Editing an antibody Fv against a Leptospira STAS domain protein

The target was a STAS domain protein from Leptospira, with this sequence: MSLEIKVSELGQKNSRPIFHLELSGEASIYFVLDWKSKIQSLLDKNPIRIEIDTSSLEKVDSSFVQSLILLKKDSLDRSWDLAILNHPKCLLEFYDLYGLIGFFQDRIRISKKDSSEFKFSYGLEKV

Its site lay across several strands and neighboring loops, mixing hydrophobic and charged side chains. The binder was an antibody Fv, which started as: VH: QVQLVQSGAEVKKPGASVKVSCKASGYILANHRLHWVRQAPGQGLEWMGYILAKYGEIKYNEKFRGKATMTSDTSASTAYMELSSLRSDDTAVYYCARTLGELYLLYYWGQGTTVTVSS VL: DIVMTQSPSTLSASVGDRVTITCKASQDVDDLLAWYQQKPGKAPKLLISDADVLLSGVPSRFSGSGSGTEFTLTISSLQPDDFATYFCQQALEAPATFGQGTKLEIK

All structures and outcomes here were computed, so every effect on binding is a prediction that no experiment has checked. Numbering is sequential along each chain and follows no antibody scheme.

At the start, light CDR-L2 lay along a target strand. Light L54 and S56 made backbone hydrogen bonds with target Q12 and L10, respectively, and light D52 formed a salt bridge with target K13. Heavy L100 rested on target L10 and H20, heavy H32 hydrogen-bonded to target D53, and heavy E57 paired with target R109. Each design was built from and compared with the best so far, called the reference.

Light L55M left the score about level. This CDR-L2 side chain lay against target L10 as either leucine or methionine, suggesting that both hydrophobic shapes suited the spot. Light S56 gained packing against target L10, while heavy H32 lost its hydrogen bond to target D53. The starting design remained the reference.

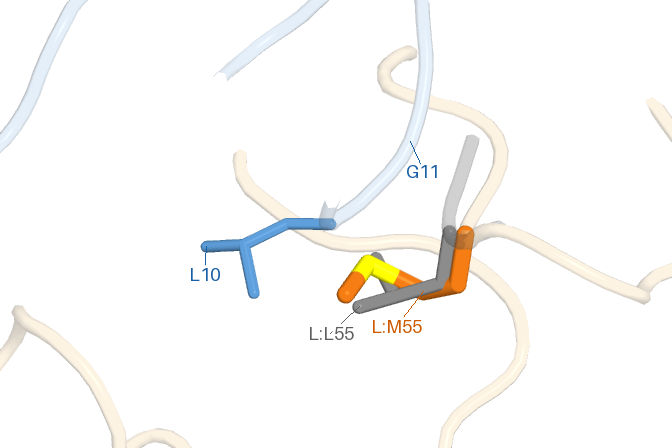
Light L55M is shown beside target L10 and G11, with the old side chain gray, the new one orange and target residues blue. Here and below, any dashes link polar atoms that lie close in one sampled model; the text goes by what most predictions agree on, which may be fewer bonds.

Heavy E57L was far inferior by the score. The CDR-H2 glutamate had formed a salt bridge with target R109 and leaned on target V127, whereas the leucine design could not be placed reliably on the target. Leucine cannot pair with a positive charge, so losing the bridge was the likely cause, especially with the positive heavy R33 also near target R109.

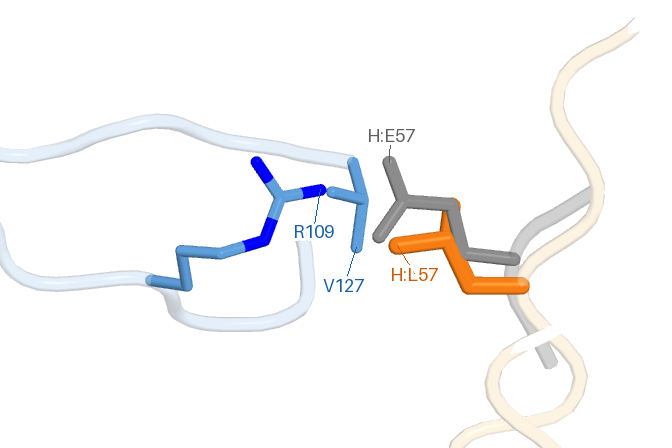
Heavy E57L is overlaid on the reference pose beside target R109 and V127.

Heavy I28M+Y55L+L100Q scored as inferior. The original residues had, respectively, grazed target S56, rested on target V127, and covered target L10 and H20. The new binding arrangement was uncertain. A polar glutamine may have suited the patch around target L10 poorly, but its effect could not be separated from the others.

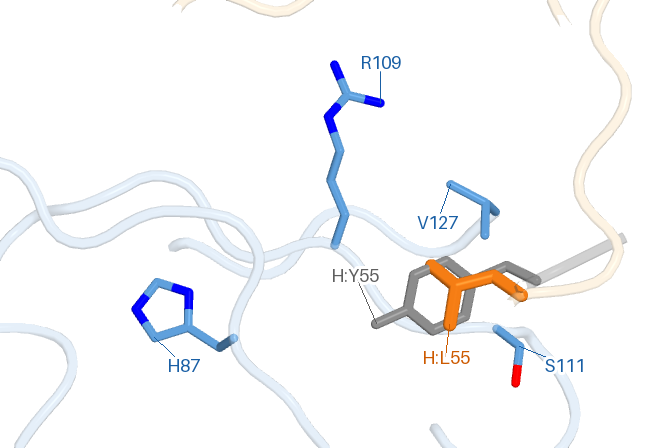
Heavy Y55L is shown with target H87, R109, S111 and V127.

Heavy L52Y+Y55S+L103Y was also inferior by the score. Both leucines had brushed target R109, with heavy L103 reaching target R107 too. The edits added bulky rings there and removed the ring lying against target V127. Crowding or lost packing might have mattered, but no dependable pose emerged to distinguish them.

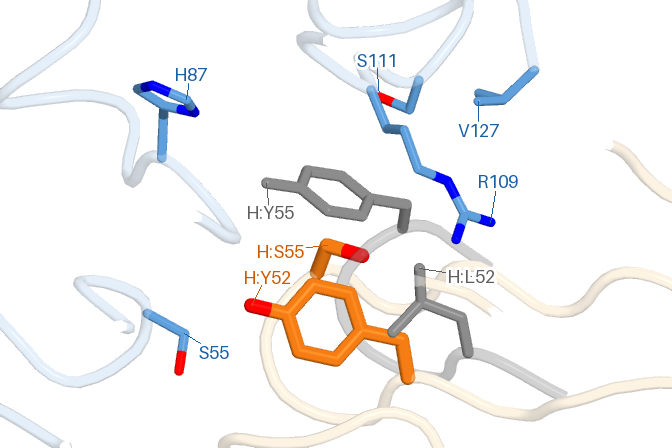
Heavy L52Y+Y55S is shown with target S55, H87, R109, S111 and V127.

Heavy L100K+L103F with light L55M scored on a par with the reference and was not kept. In CDR-H3, the lysine preserved the packing on target L10 and H20, probably through its long hydrocarbon stem, and added hydrogen bonds to target S8 and, through its backbone, H20. The phenylalanine settled against target R109 and the methionine against target L10. The added contacts brought no net predicted gain.

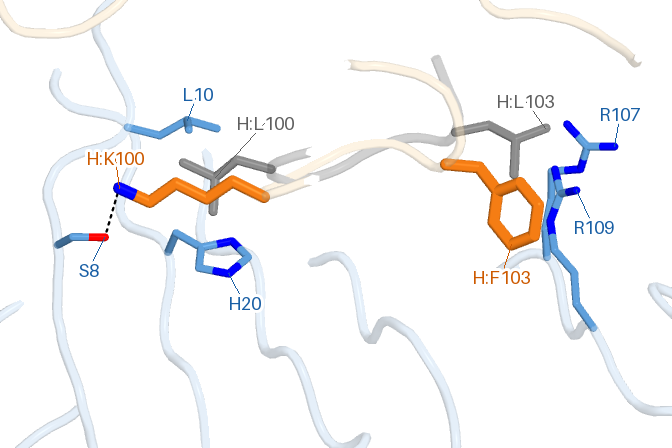
Heavy L100K+L103F is shown with target S8, L10, H20, R107 and R109.

Light L33V made no appreciable difference to the score, and the reference stood. Neither side chain at this CDR-L1 position made lasting contact with the target, consistent with a conservative change outside the interface.

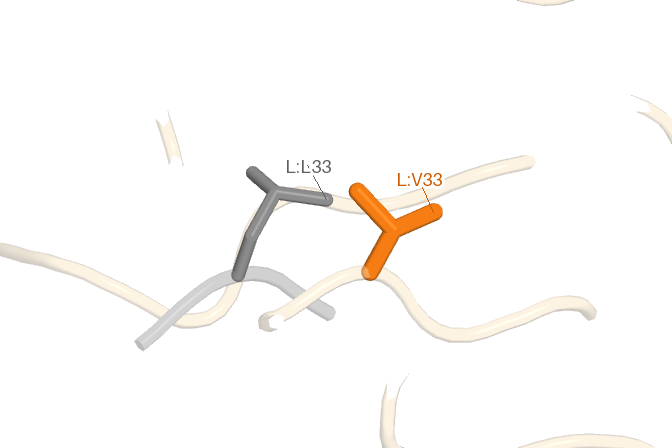
Light L33V is shown with no target residue near enough to draw.

Heavy G101V with light L55P+S56G was far inferior by the score. Heavy G101 had skimmed target E51 and L85, light L55 had touched target L10, and light S56 had hydrogen-bonded to the backbone of target E9 and L10. No reliable pose was found. Proline restricts a backbone and glycine loosens it, so CDR-L2 may have lost its fit, although the valine could also have contributed.

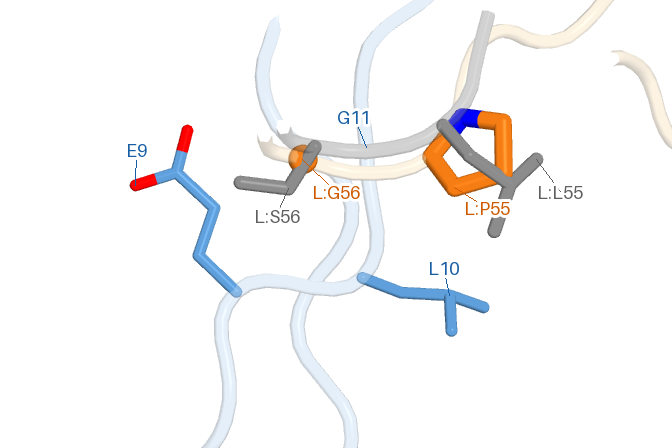
Light L55P+S56G is overlaid on the reference pose beside target E9, L10 and G11.

Heavy E102A+Y107L with light S56G likewise scored as far inferior. In CDR-H3, heavy E102 had lightly touched target L85 and R107, and heavy Y107 had just reached target L10. This design removed a negative charge, an aromatic ring and the serine hydroxyl together. Its placement was uncertain, and no single edit could be blamed.

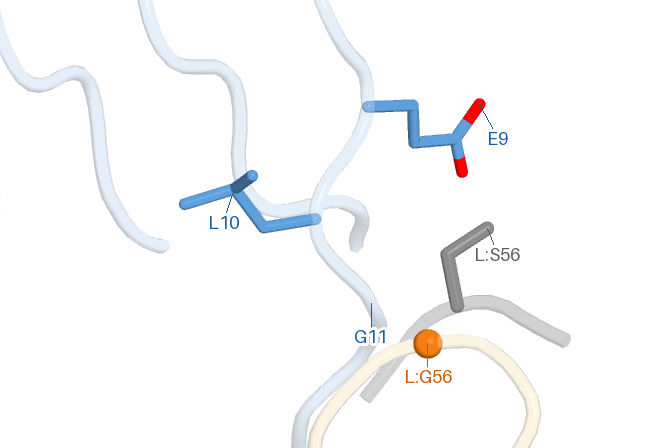
Light S56G is shown beside target E9, L10 and G11.

Heavy Y55P+R98G with light S56G came out inferior by the score. It removed the tyrosine against target V127, an arginine at the fringe of target E22, and the strand-binding serine. The new contacts could not be established. Every design containing light S56G had fared poorly, which suggested a role for the serine, although that edit was never tested alone.

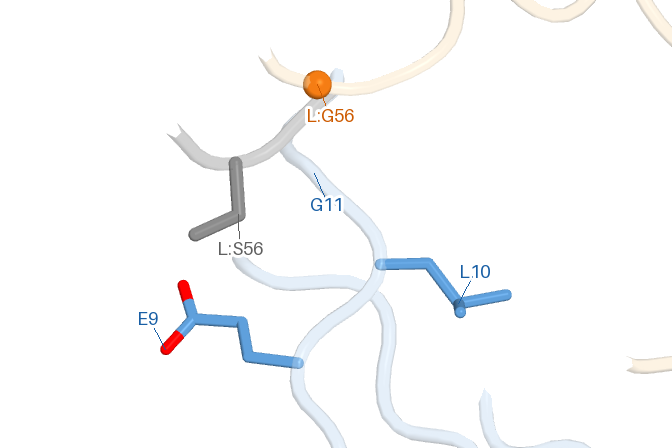
Target E9, L10 and G11 are drawn around light S56G.

Heavy E102D was far inferior by the score. Aspartate keeps the charge of glutamate but is one methylene shorter, so reach or the shape of CDR-H3 may have mattered. The glutamate's faint contacts with target L85 and R107 did not explain so large a loss, and the edited design had no trustworthy pose.

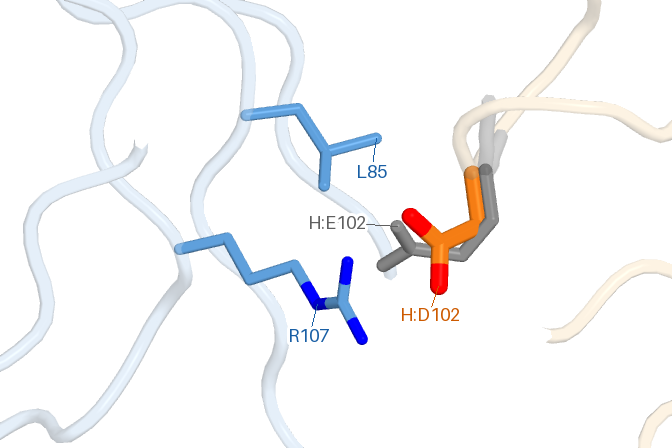
Heavy E102D is shown with target L85 and R107.

Heavy L105T was far superior by the score and became the reference. Neither leucine nor threonine at this CDR-H3 position held a steady contact with the target, but nearby residues changed. Heavy L100 gained a backbone hydrogen bond to target N86, and heavy E102 formed a salt bridge with target R109, though it also approached the negative target E125. The smaller, polar threonine plausibly let the loop settle differently, improving the modeled interface indirectly.

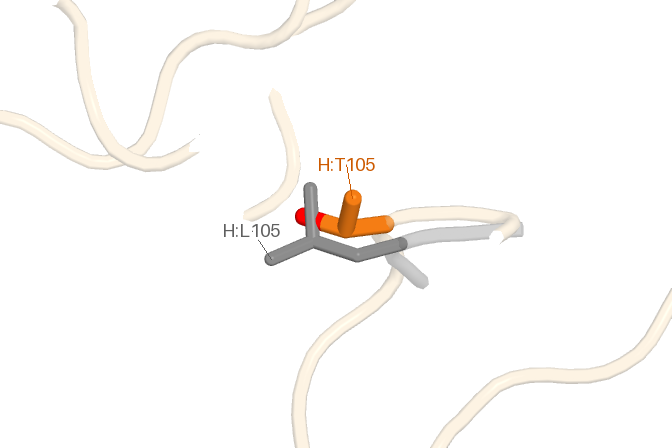
Heavy L105T is shown with no target residue near enough to draw.

Heavy G101S scored about even with this reference and was set aside. Glycine had only skimmed target L85 and N86, while serine packed against L85. The backbone of heavy G26 gained a hydrogen bond to target K6, but heavy E102 lost both its bridge to target R109 and its unfavorable approach to target E125. These changes may have offset one another.

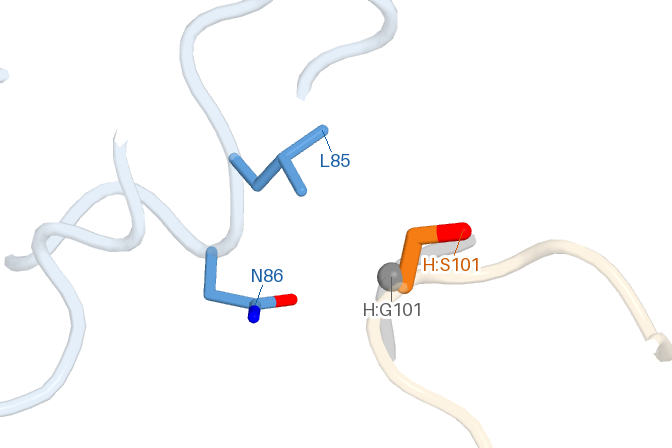
Heavy G101S is shown with target L85 and N86.

Heavy Y55D+G56D with light L55M proved superior by the score, and all three edits entered the reference. Heavy D55 kept the tyrosine's contact with target S111 but gave up target V127. Heavy D56 just reached target K113, where glycine had made no steady contact. Light M55, like the leucine, brushed target L10 and G11. Extra negative charge in CDR-H2 may have suited the basic surface around target R109 and K113. Light L55M alone had been neutral earlier, but neither aspartate was tested separately.

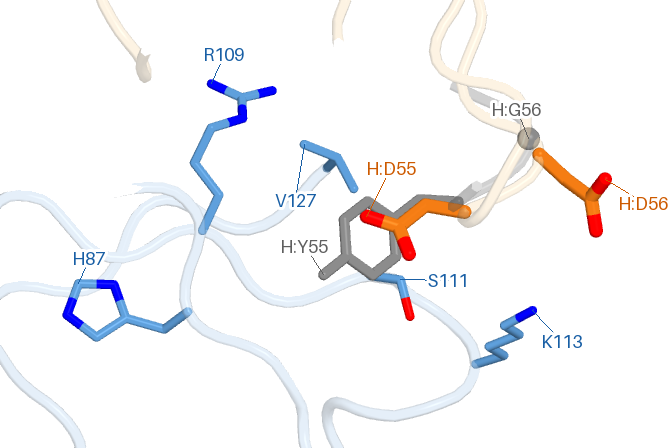
Heavy Y55D+G56D is shown with target H87, R109, S111, K113 and V127.

Heavy Y27N+N31Y+Y107H scored as far inferior. In CDR-H1, heavy N27 lost the tyrosine's slight contact with target E22, and heavy Y31 traded a hydrogen bond to target S56 for packing on target S55 and S56. Heavy H107 still grazed target L10, while heavy D55 no longer packed against target S111. The small, polar serines may have suited asparagine better than a ring, though the other edits could have disturbed loop structure.

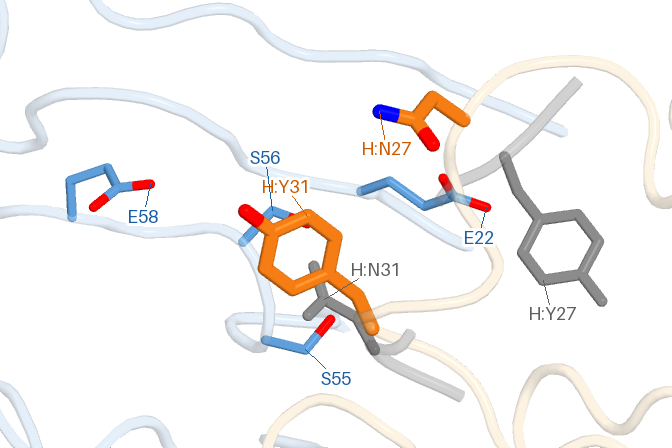
Heavy Y27N+N31Y is shown with target E22, S55, S56 and E58.

Heavy H32K+D55K+L106F was comparable by the score, leaving the reference unchanged. Heavy K32 replaced the histidine's hydrogen bond to target D53 with a salt bridge and also hydrogen-bonded to target S55. Heavy K55 exchanged packing on target S111 for a hydrogen bond to the backbone of target H87. Heavy position 106 still had no steady contact, while heavy E102 and Y104 gained hydrogen bonds to target R109. Negative charge at heavy position 55 was apparently dispensable in this combination.

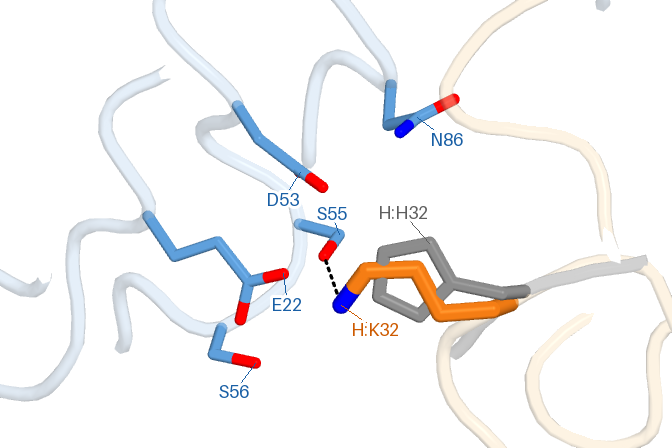
Heavy H32K is shown with target E22, D53, S55, S56 and N86.

Heavy R33Q+K54T with light M55W was inferior by the score. The glutamine removed a like-charge pairing with target R109 but lost most of the packing there, and the threonine lost a backbone hydrogen bond to target K113. The tryptophan pressed against target L10, while neighboring light S56 lost hydrogen bonds to the backbone of target E9, L10 and G11, perhaps displaced by the large ring. Gains elsewhere, including a salt bridge between light D50 and target R49, evidently did not compensate.

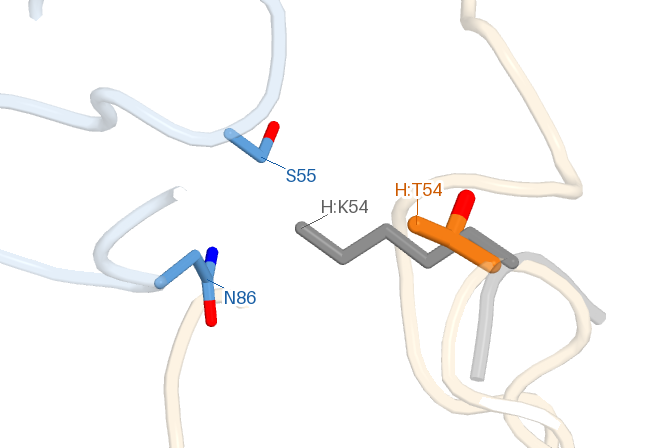
Heavy K54T is shown with target S55 and N86.

The best design overall carried heavy Y55D+G56D+L105T and light L55M. It was far superior to the start by the score, and its interface was predicted with confidence. Its sequence was: VH: QVQLVQSGAEVKKPGASVKVSCKASGYILANHRLHWVRQAPGQGLEWMGYILAKDDEIKYNEKFRGKATMTSDTSASTAYMELSSLRSDDTAVYYCARTLGELYTLYYWGQGTTVTVSS VL: DIVMTQSPSTLSASVGDRVTITCKASQDVDDLLAWYQQKPGKAPKLLISDADVLMSGVPSRFSGSGSGTEFTLTISSLQPDDFATYFCQQALEAPATFGQGTKLEIK

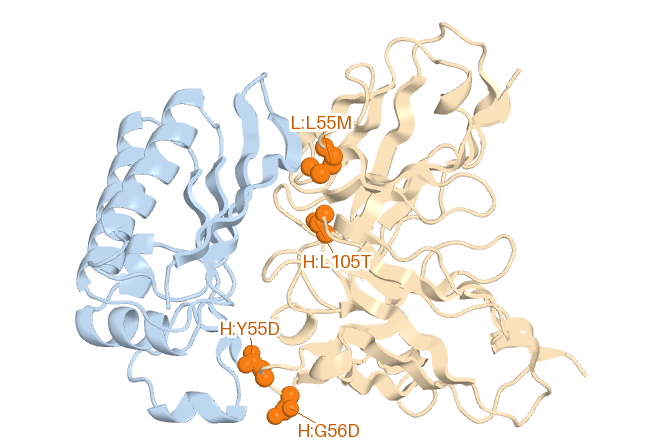
The whole final complex is shown with the target pale blue, the binder pale orange and side chains differing from the start as orange spheres.

The predictions favored a binder that held both the target strand from E9 to K13 and the basic surface around target R109. Along the strand, this meant an acid at light 52 for target K13, a hydrophobic light V53 against target K13 and I18, backbone pairing by light L54, and serine at light 56. Light 55 accepted leucine or methionine. At the basic surface, the predictions favored glutamates at heavy 57 and 102, supported indirectly by threonine at heavy 105, with a possible benefit from aspartates at heavy 55 and 56. Between these regions, heavy 100 suited a side chain with enough hydrocarbon to cover target L10 and H20, and heavy 31 and 32 suited polar partners for target S56 and D53.

The clearest changes to avoid, by these predictions, were making heavy E57 hydrophobic and shortening heavy E102. Combined edits also cautioned, less directly, against glycine at light 56, proline or tryptophan at light 55, and a bulky ring at heavy 31.